Engineer: The target is KhpA, a bacterial RNA-binding protein. The site spans a helix, a strand and nearby loops.

Target: MQRRDGQRPPQRPPRRERPPIDPDLAMNRLATLVRYIAGQLVDDPDAIQVRARRRGRAVILRLSVPHDQLGKVIGREGKIARAIRTMLGIAAVRQGVHASLTIDDQIDAQPTATS

Starting antibody Fv, numbered sequentially along each chain: VH: QVQLVQSGAEVKKPGASVKVSCKASGYTFTDHFISWVRQAPGQGLEWMGVIAIVLAYDYAQKLQGRVTMTTDTSTSTAYMELRSLRSDDTAVYYCARTEQGGFDVWGQGTTVTVSS VL: DIQMTQSPSSLSASVGDRVTITCRASEDIYDDVSWYQQKPGKAPKLLIYAASYKATGVPSRFSGSGSGTDFTLTISSLQPEDFATYYCQQNFYDYTFGQGTKLEIK

The two are predicted to dock like this:
């Protein structure tokens, strides 16, 4: 349908807004994304650890890989890590959260999930 | 129907460990977090920790070093193990699913009694 | 850690009364609050999430309000089945519960 004047008045949110996107779901989706990407870069995807936590809508992700695999995730001059962070930032905006990513080789001894 | 079913009651002596299971059904297990909550007799609810599908876990500070939470995605089951039990660990232990920041589905509870 | 302080600790009321329970967070947690009802021997039941949204199947007499540090659960007309213990919970950083409010029949 074509409008002649093309203008709409500004919309005000209702007094009661719809619930925002679930930040725990957002955090889980972002952790899954990081694990998927890192898994494509390293020799053994099962050796990767991804830890996520949040404070409100600020998601903090930590990717840990074995020391001998770290270069594959960081890349030359950090270019791969920057690309991962760029993709993460785009995904985070779509989920209504802010995300940061730390990459290291500090593998935790505690198991988190089993298959 | 979304459901969390926990393992049966346990009686333990001080110094032992207990491992409680929580089997999920009726939803995609890997889409949600599982928290563990305990309640001592006559007391309020105490959050113990949370676990997710990827290395994302966080335990209450008071329990650091004594608790381990794990999952088995092939059986859609979460586990909570509490070590070095003391009499003040006597409580009902619940698992709960996180949805929209709330715990929308709870297990039936598992009574753990620690007595000498 | 974020502390949640409920008021009052206990409350006596009659059927038909309007009941208000409050919860104060130790820091600004925006609207990251849930409310639960628990009856003796039962698991808690989610009533309210995100400060003001009712969970599925929760009667219209229950409502939540507040933002920042001060939050309120209101039961507009108390029914016999509403006598229970009520908990608030923050989910801004980890998950911590208030100490509970026992609602008893007068």
């Amino acid at each position: 349908m074509q409008r002649r004047d093309g203008q709409r008045p500004p919309q005000r949110p209702p007094r009661r807004e719809r619930p925002p996107i679930d930040p725990d779901l957002a955090m889980n989706r972002l952790a899954t994304l990081v694990r998927y990407i890192a898994g494509q870069l390293v020799d053994d995807p099962d050796a990767i650890q991804v830890r996520a936590r949040r404070r409100g809508r600020a998601v903090i992700l930590r990717l840990s890989v074995p020391h001998d695999q770290l270069g594959k995730v960081i890349g030359r001059e950090g270019k791969i890590a920057r690309a991962i962070r760029t993709m993460l930032g785009i995904a985070a905006v779509r989920q209504g959260v802010h995300a940061s990513l730390t990459i290291d080789d500090q593998i935790d001894a505690q198991p988190t999930a089993t298959s | 129907q979304v459901q969390l079913v926990q393992s049966g009651a346990e009686v333990k002596k001080p110094g032992a460990s207990v491992k409680v299971s929580c089997k999920a059904s009726g939803y995609t297990f890997t889409d949600h977090f599982i928290s563990w909550v305990r309640q001592a007799p006559g007391q309020g609810l105490e959050w113990m920790g949370v676990i997710a599908i990827v290395l994302a876990y966080d335990y209450a500070q008071k329990l650091q070093g004594r608790v381990t939470m794990t999952t088995d995605t092939s059986t859609s089951t979460a586990y909570m193990e509490l070590r070095s039990l003391r009499s003040d660990d006597t409580a009902v232990y619940y698992c709960a699913r996180t949805e929209q920041g709330g715990f929308d589905v709870w297990g039936q509870g598992t009574t753990v009694t620690v007595s000498s | 850690d974020i502390q949640m302080t409920q008021s009052p600790s206990s409350l006596s009321a009659s059927v038909g009364d309007r009941v208000t329970i409050t919860c104060r967070a130790s820091e600004d947690i925006y609207d990251d609050v849930s409310w639960y009802q628990q009856k003796p021997g039962k698991a808690p039941k989610l009533l309210i999430y995100a400060a003001s949204y009712k969970a599925t199947g929760v009667p219209s007499r229950f409502s939540g309000s507040g933002s920042g540090t001060d939050f309120t659960l209101t039961i507009s007309s108390l029914q016999p089945e509403d006598f229970a213990t009520y908990y608030c919970q923050q989910n801004f950083y980890d998950y911590t519960f208030g100490q509970g409010t026992k609602l008893e029949i007068k």

Analyst: Every structure and binding outcome here is computed rather than measured. Each variant is compared with the template, the best design so far.

Engineer: Heavy I53 has no steady contact; light Y95 hydrogen-bonds to target D24. Heavy I53→N with light Y95→R: keep or toss?

Analyst: Either; predicted binding is about the same, so the template stays. Asparagine hydrogen-bonds to target N28. Arginine forms a salt bridge with target D24 but approaches target R54. That repulsion and lost backbone bonds elsewhere may cancel the gains.

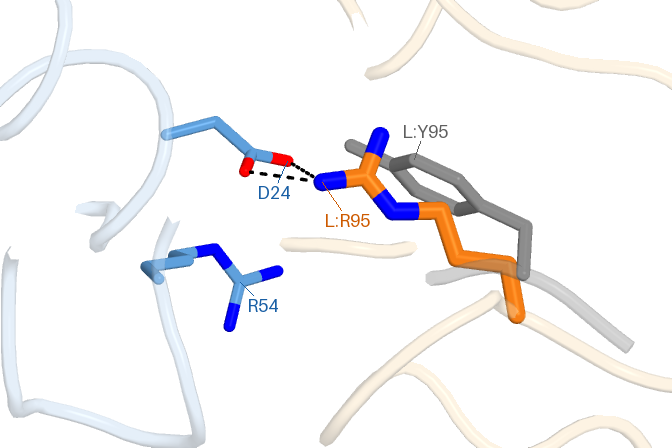
Light Y95→R beside target D24 and R54, with the old side chain gray, the new orange and target residues blue. These views use one predicted model apiece and draw its polar contacts as dashes; the discussion ignores those that don't recur across predictions.

Engineer: Heavy V54 touches target A31; light F92 lies against target R55 and G56, bonding backbone to backbone with the glycine. Which way does binding move with heavy V54→A and light F92→L?

Analyst: Sharply downward, by prediction. No reliable bound arrangement emerges. Smaller side chains may remove needed packing, though neither change can be blamed alone.

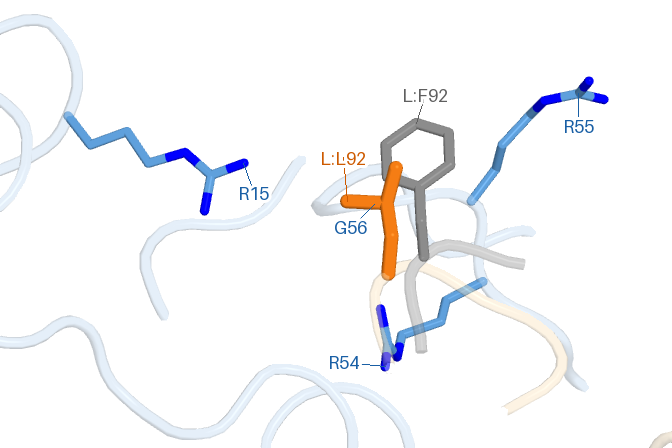
Light F92→L with target R54, R55 and G56.

Engineer: Light D32, in CDR-L1, grazes target G56. What does light D32→Y do to affinity?

Analyst: It raises predicted affinity, making this the template. The binder shifts, and tyrosine settles against target G56. Glycine leaves its backbone exposed, which probably suits a flat ring better than a short, charged side chain.

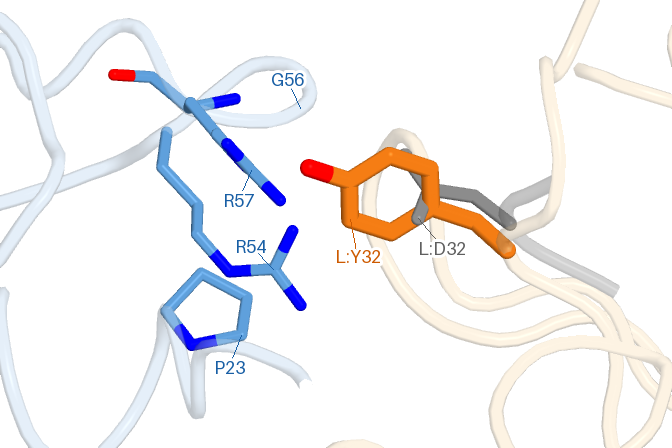
Light D32→Y near target P23 and G56.

Engineer: Light K54 has no lasting contact, while light F92 holds target R55 and G56. Any penalty from light K54→L with light F92→Y?

Analyst: None predicted, and no bonus, so neither is kept. Leucine makes no steady contact either. Tyrosine preserves the packing and backbone bond, suggesting that either ring serves.

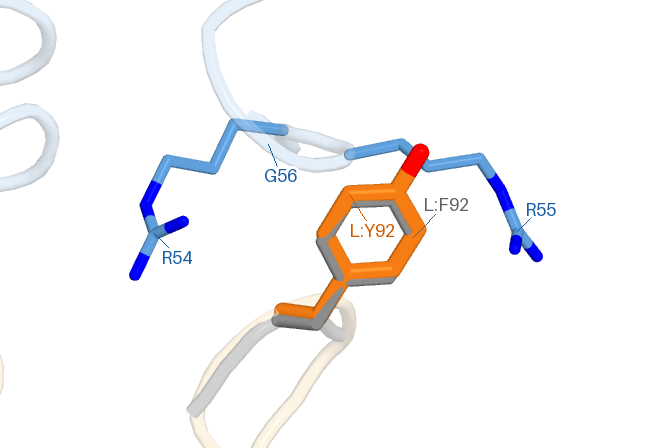
Light F92→Y beside target R55 and G56.

Engineer: Light Y53, in CDR-L2, rests on target P20. How would you characterise light Y53→L?

Analyst: Neutral: modelled binding holds, and the template stays. Leucine loses the proline contact, which apparently contributes little.

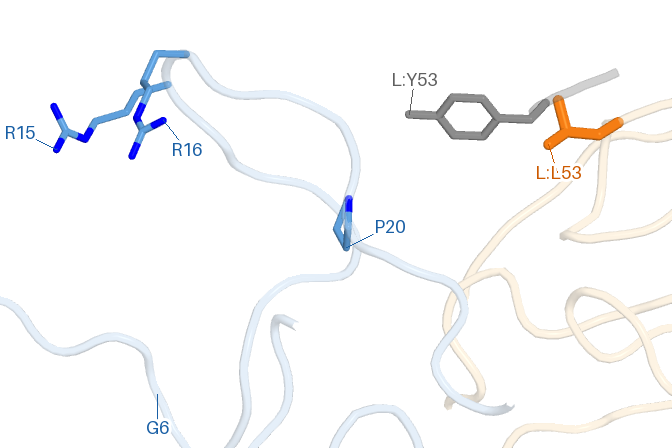
Light Y53→L near target R16 and P20.

Engineer: Light D31 forms a salt bridge with target R16, and light Y53 meets target P20. Is light D31→K with light Y53→Q neutral?

Analyst: No, it's predicted to be detrimental. Lysine finds no stable partner, and glutamine only brushes target P19. Since leucine is tolerated at light 53, the likelier cause is reversing the charge that pairs with arginine, though that change isn't isolated.

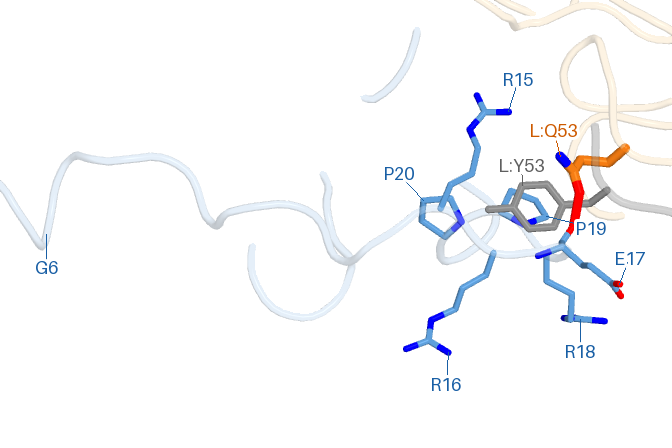
Light Y53→Q near target P19 and P20.

Engineer: Heavy F33 sits against target D24, M27 and N28 on the helix; light T56 has no regular partner. Heavy F33→Y with light T56→R: keep or toss?

Analyst: Either; expected binding is similar, and the template stands. Tyrosine retains target M27 and N28, arginine stays unengaged, and heavy A56 gains a backbone bond to target V50 without evident benefit.

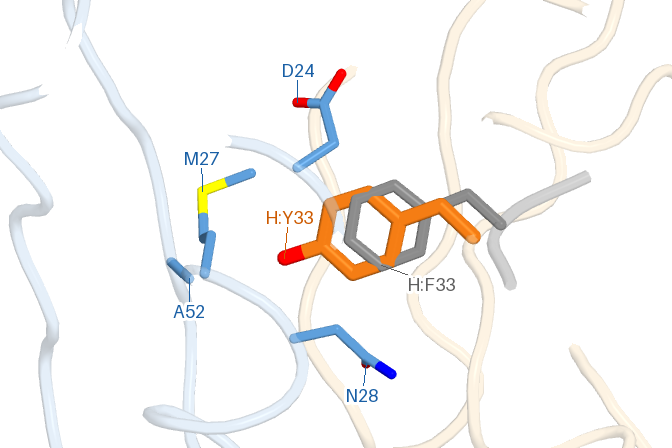
Heavy F33→Y beside target D24, M27 and N28.

Engineer: Heavy I53 skims target A113 and T114; light framework residue Y49 leans on target P20. Which direction for heavy I53→M with light Y49→H?

Analyst: No shift in computed binding, so both are dropped. Methionine just reaches target T32, and histidine keeps the proline contact, probably making both even exchanges.

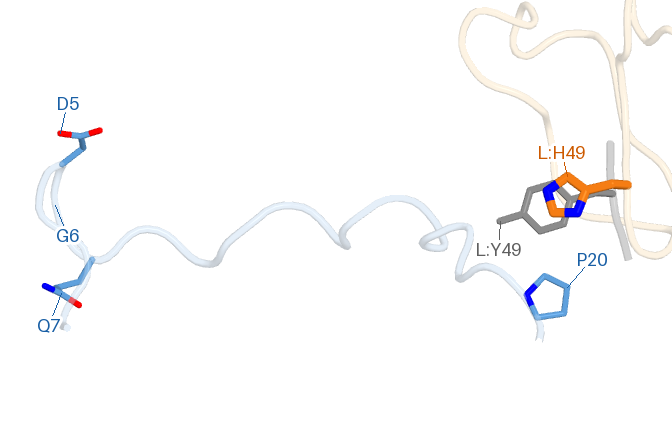
Light Y49→H near target P20.

Engineer: In CDR-H3, heavy T98 grazes target D24, and heavy E99 sits near the similarly negative target D22. What do heavy T98→N and E99→L do to affinity?

Analyst: They raise it in the prediction, and both join the template. Asparagine hydrogen-bonds to target D24, while leucine scarcely meets target D22. The new bond, relief of charge repulsion, or both could explain it.

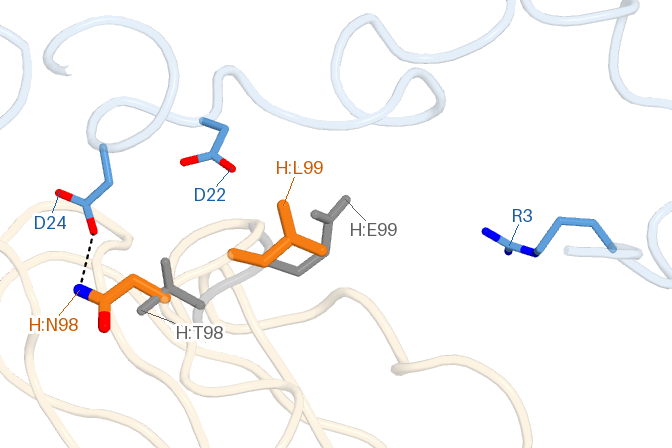
Heavy T98→N and E99→L beside target D22 and D24.

Engineer: Heavy L55 brushes target V50 and T112; light Y95 hydrogen-bonds to target D24. Any penalty from heavy L55→I with light Y95→N?

Analyst: None expected, nor a bonus, so the template remains. Isoleucine nestles against target A31 and A52, while the shorter asparagine loses the aspartate. Added hydrophobic packing may offset the lost bond.

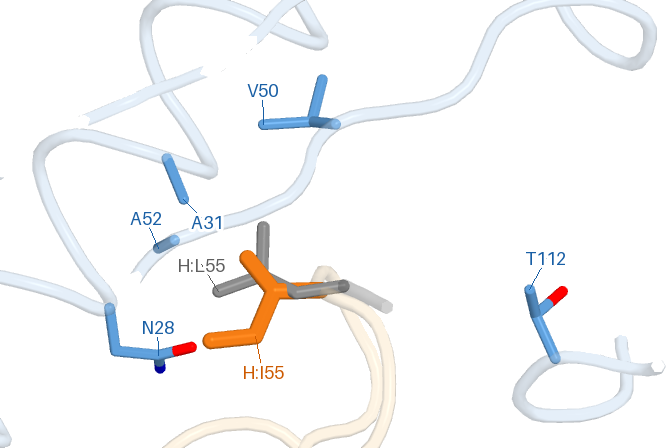
Heavy L55→I among target A31, V50 and A52.

Engineer: Heavy Y59 hydrogen-bonds to target Q110. Light Y53 bonds to target R18's backbone and touches target P20. What is the effect of heavy Y59→L with light Y53→F?

Analyst: Neutral for predicted binding; neither carries forward. Both bonds vanish with the hydroxyls, while phenylalanine keeps the proline contact. Those bonds appear dispensable.

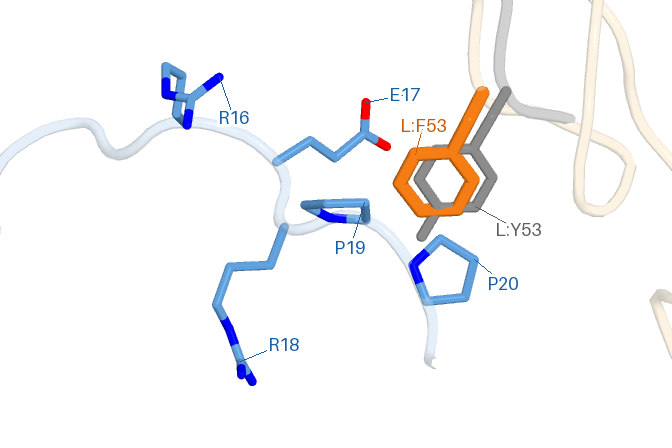
Light Y53→F near target R18 and P20.

Engineer: Heavy F33 covers target D24, M27 and N28; light N91 has a backbone hydrogen bond with target R54. Is heavy F33→L with light N91→S neutral?

Analyst: No, it's predicted to be beneficial, and becomes the template. Leucine keeps target D24 and N28, and serine preserves the bond. Heavy N98 and light Y95 now also press against target D24. Less bulk may let them close in, but the two changes' contributions can't be separated.

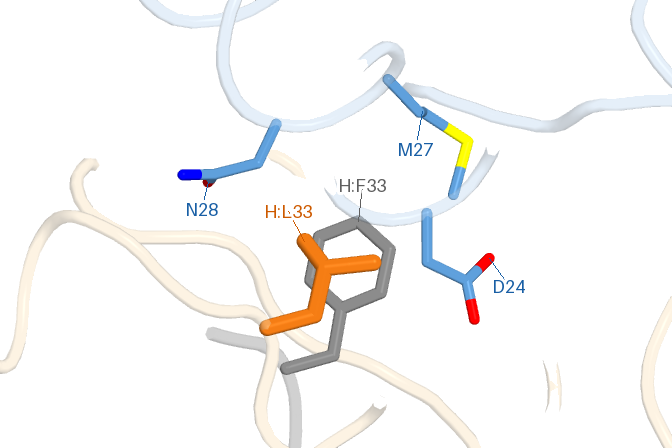
Heavy F33→L beside target D24, M27 and N28.

Engineer: Heavy L33 now contacts target D24 and N28. Which way does heavy L33→R move binding?

Analyst: Downward, as modelled. Arginine forms a salt bridge with target D24 and touches target M27, but heavy N98 loses its bond and packing to that aspartate, and light Y95 its packing. The long side chain probably displaces more than it supplies.

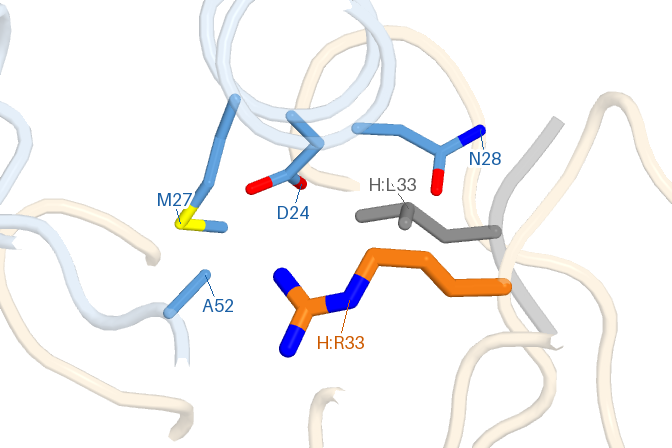
Heavy L33→R near target D24 and M27.

Engineer: Heavy L99 lightly touches target D22; light F92 has its packing and backbone bond at target R55 and G56. What do heavy L99→N and light F92→Q do to affinity?

Analyst: They greatly lower predicted affinity. Asparagine still grazes target D22, but neighbouring heavy N98 and Q100 lose packing on the aspartates. Glutamine keeps only the backbone bond. Both variants lacking a ring at light 92 fare badly, which implicates it, although each includes another change.

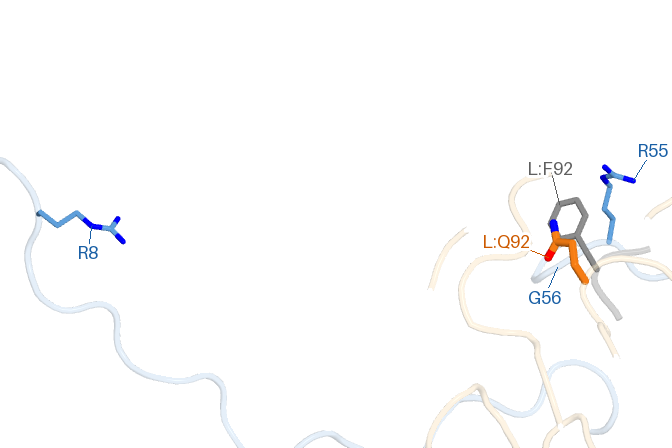
Light F92→Q beside target R55 and G56.

Engineer: Heavy G101 makes a backbone hydrogen bond to target D24; light Y32 lies against target P23 and G56. Any penalty from heavy G101→N with light Y32→F?

Analyst: Yes, a predicted penalty. The binder shifts: asparagine meets target P23 instead, phenylalanine keeps only target G56, and heavy Q100 loses target P20. Replacing glycine may distort CDR-H3, though the missing hydroxyl could also matter.

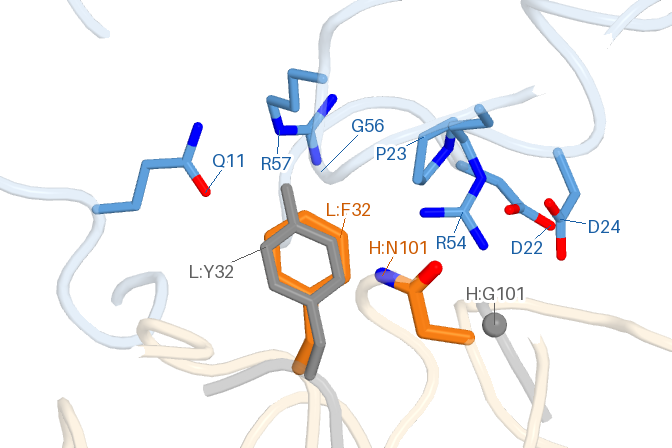
Light Y32→F and heavy G101→N around target P23, D24 and G56.

Engineer: Which design is best overall?

Analyst: The one carrying heavy F33→L, T98→N and E99→L with light D32→Y and N91→S. Its interface is modelled confidently, and its predicted binding is far better than at the start.

Final design: VH: QVQLVQSGAEVKKPGASVKVSCKASGYTFTDHLISWVRQAPGQGLEWMGVIAIVLAYDYAQKLQGRVTMTTDTSTSTAYMELRSLRSDDTAVYYCARNLQGGFDVWGQGTTVTVSS VL: DIQMTQSPSSLSASVGDRVTITCRASEDIYDYVSWYQQKPGKAPKLLIYAASYKATGVPSRFSGSGSGTDFTLTISSLQPEDFATYYCQQSFYDYTFGQGTKLEIK

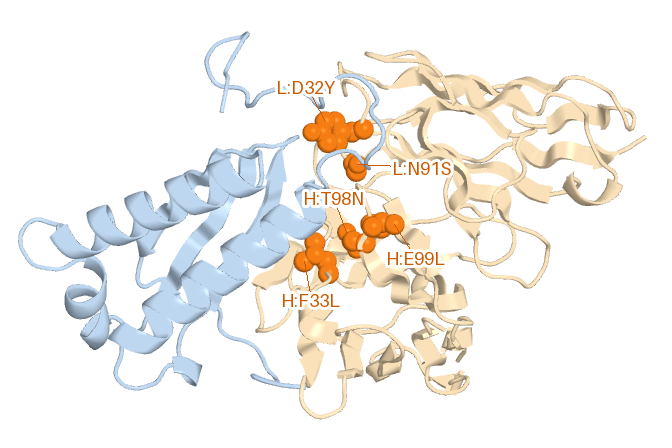
The final complex, target pale blue and binder pale orange, with changed side chains as orange spheres.

Engineer: What does this target want from a binder?

Analyst: The predictions favour a close, uncharged fit around target D22 and D24: leucine at heavy 33, hydrogen-bonding asparagine at heavy 98, leucine rather than glutamate at heavy 99, and backbone bonds from heavy Q100 and G101. They also favour aromatic rings at light 32 and 92, around target G56. Acidic side chains meet the target's arginines: light E27 pairs with R55, and heavy D58 and light D94 with R53. Light 53 is tolerant.

They disfavour arginine at heavy 33, despite its salt bridge. Less certainly, because the changes come in pairs, they argue against removing the ring at light 92, reversing the charge at light 31, or replacing heavy G101.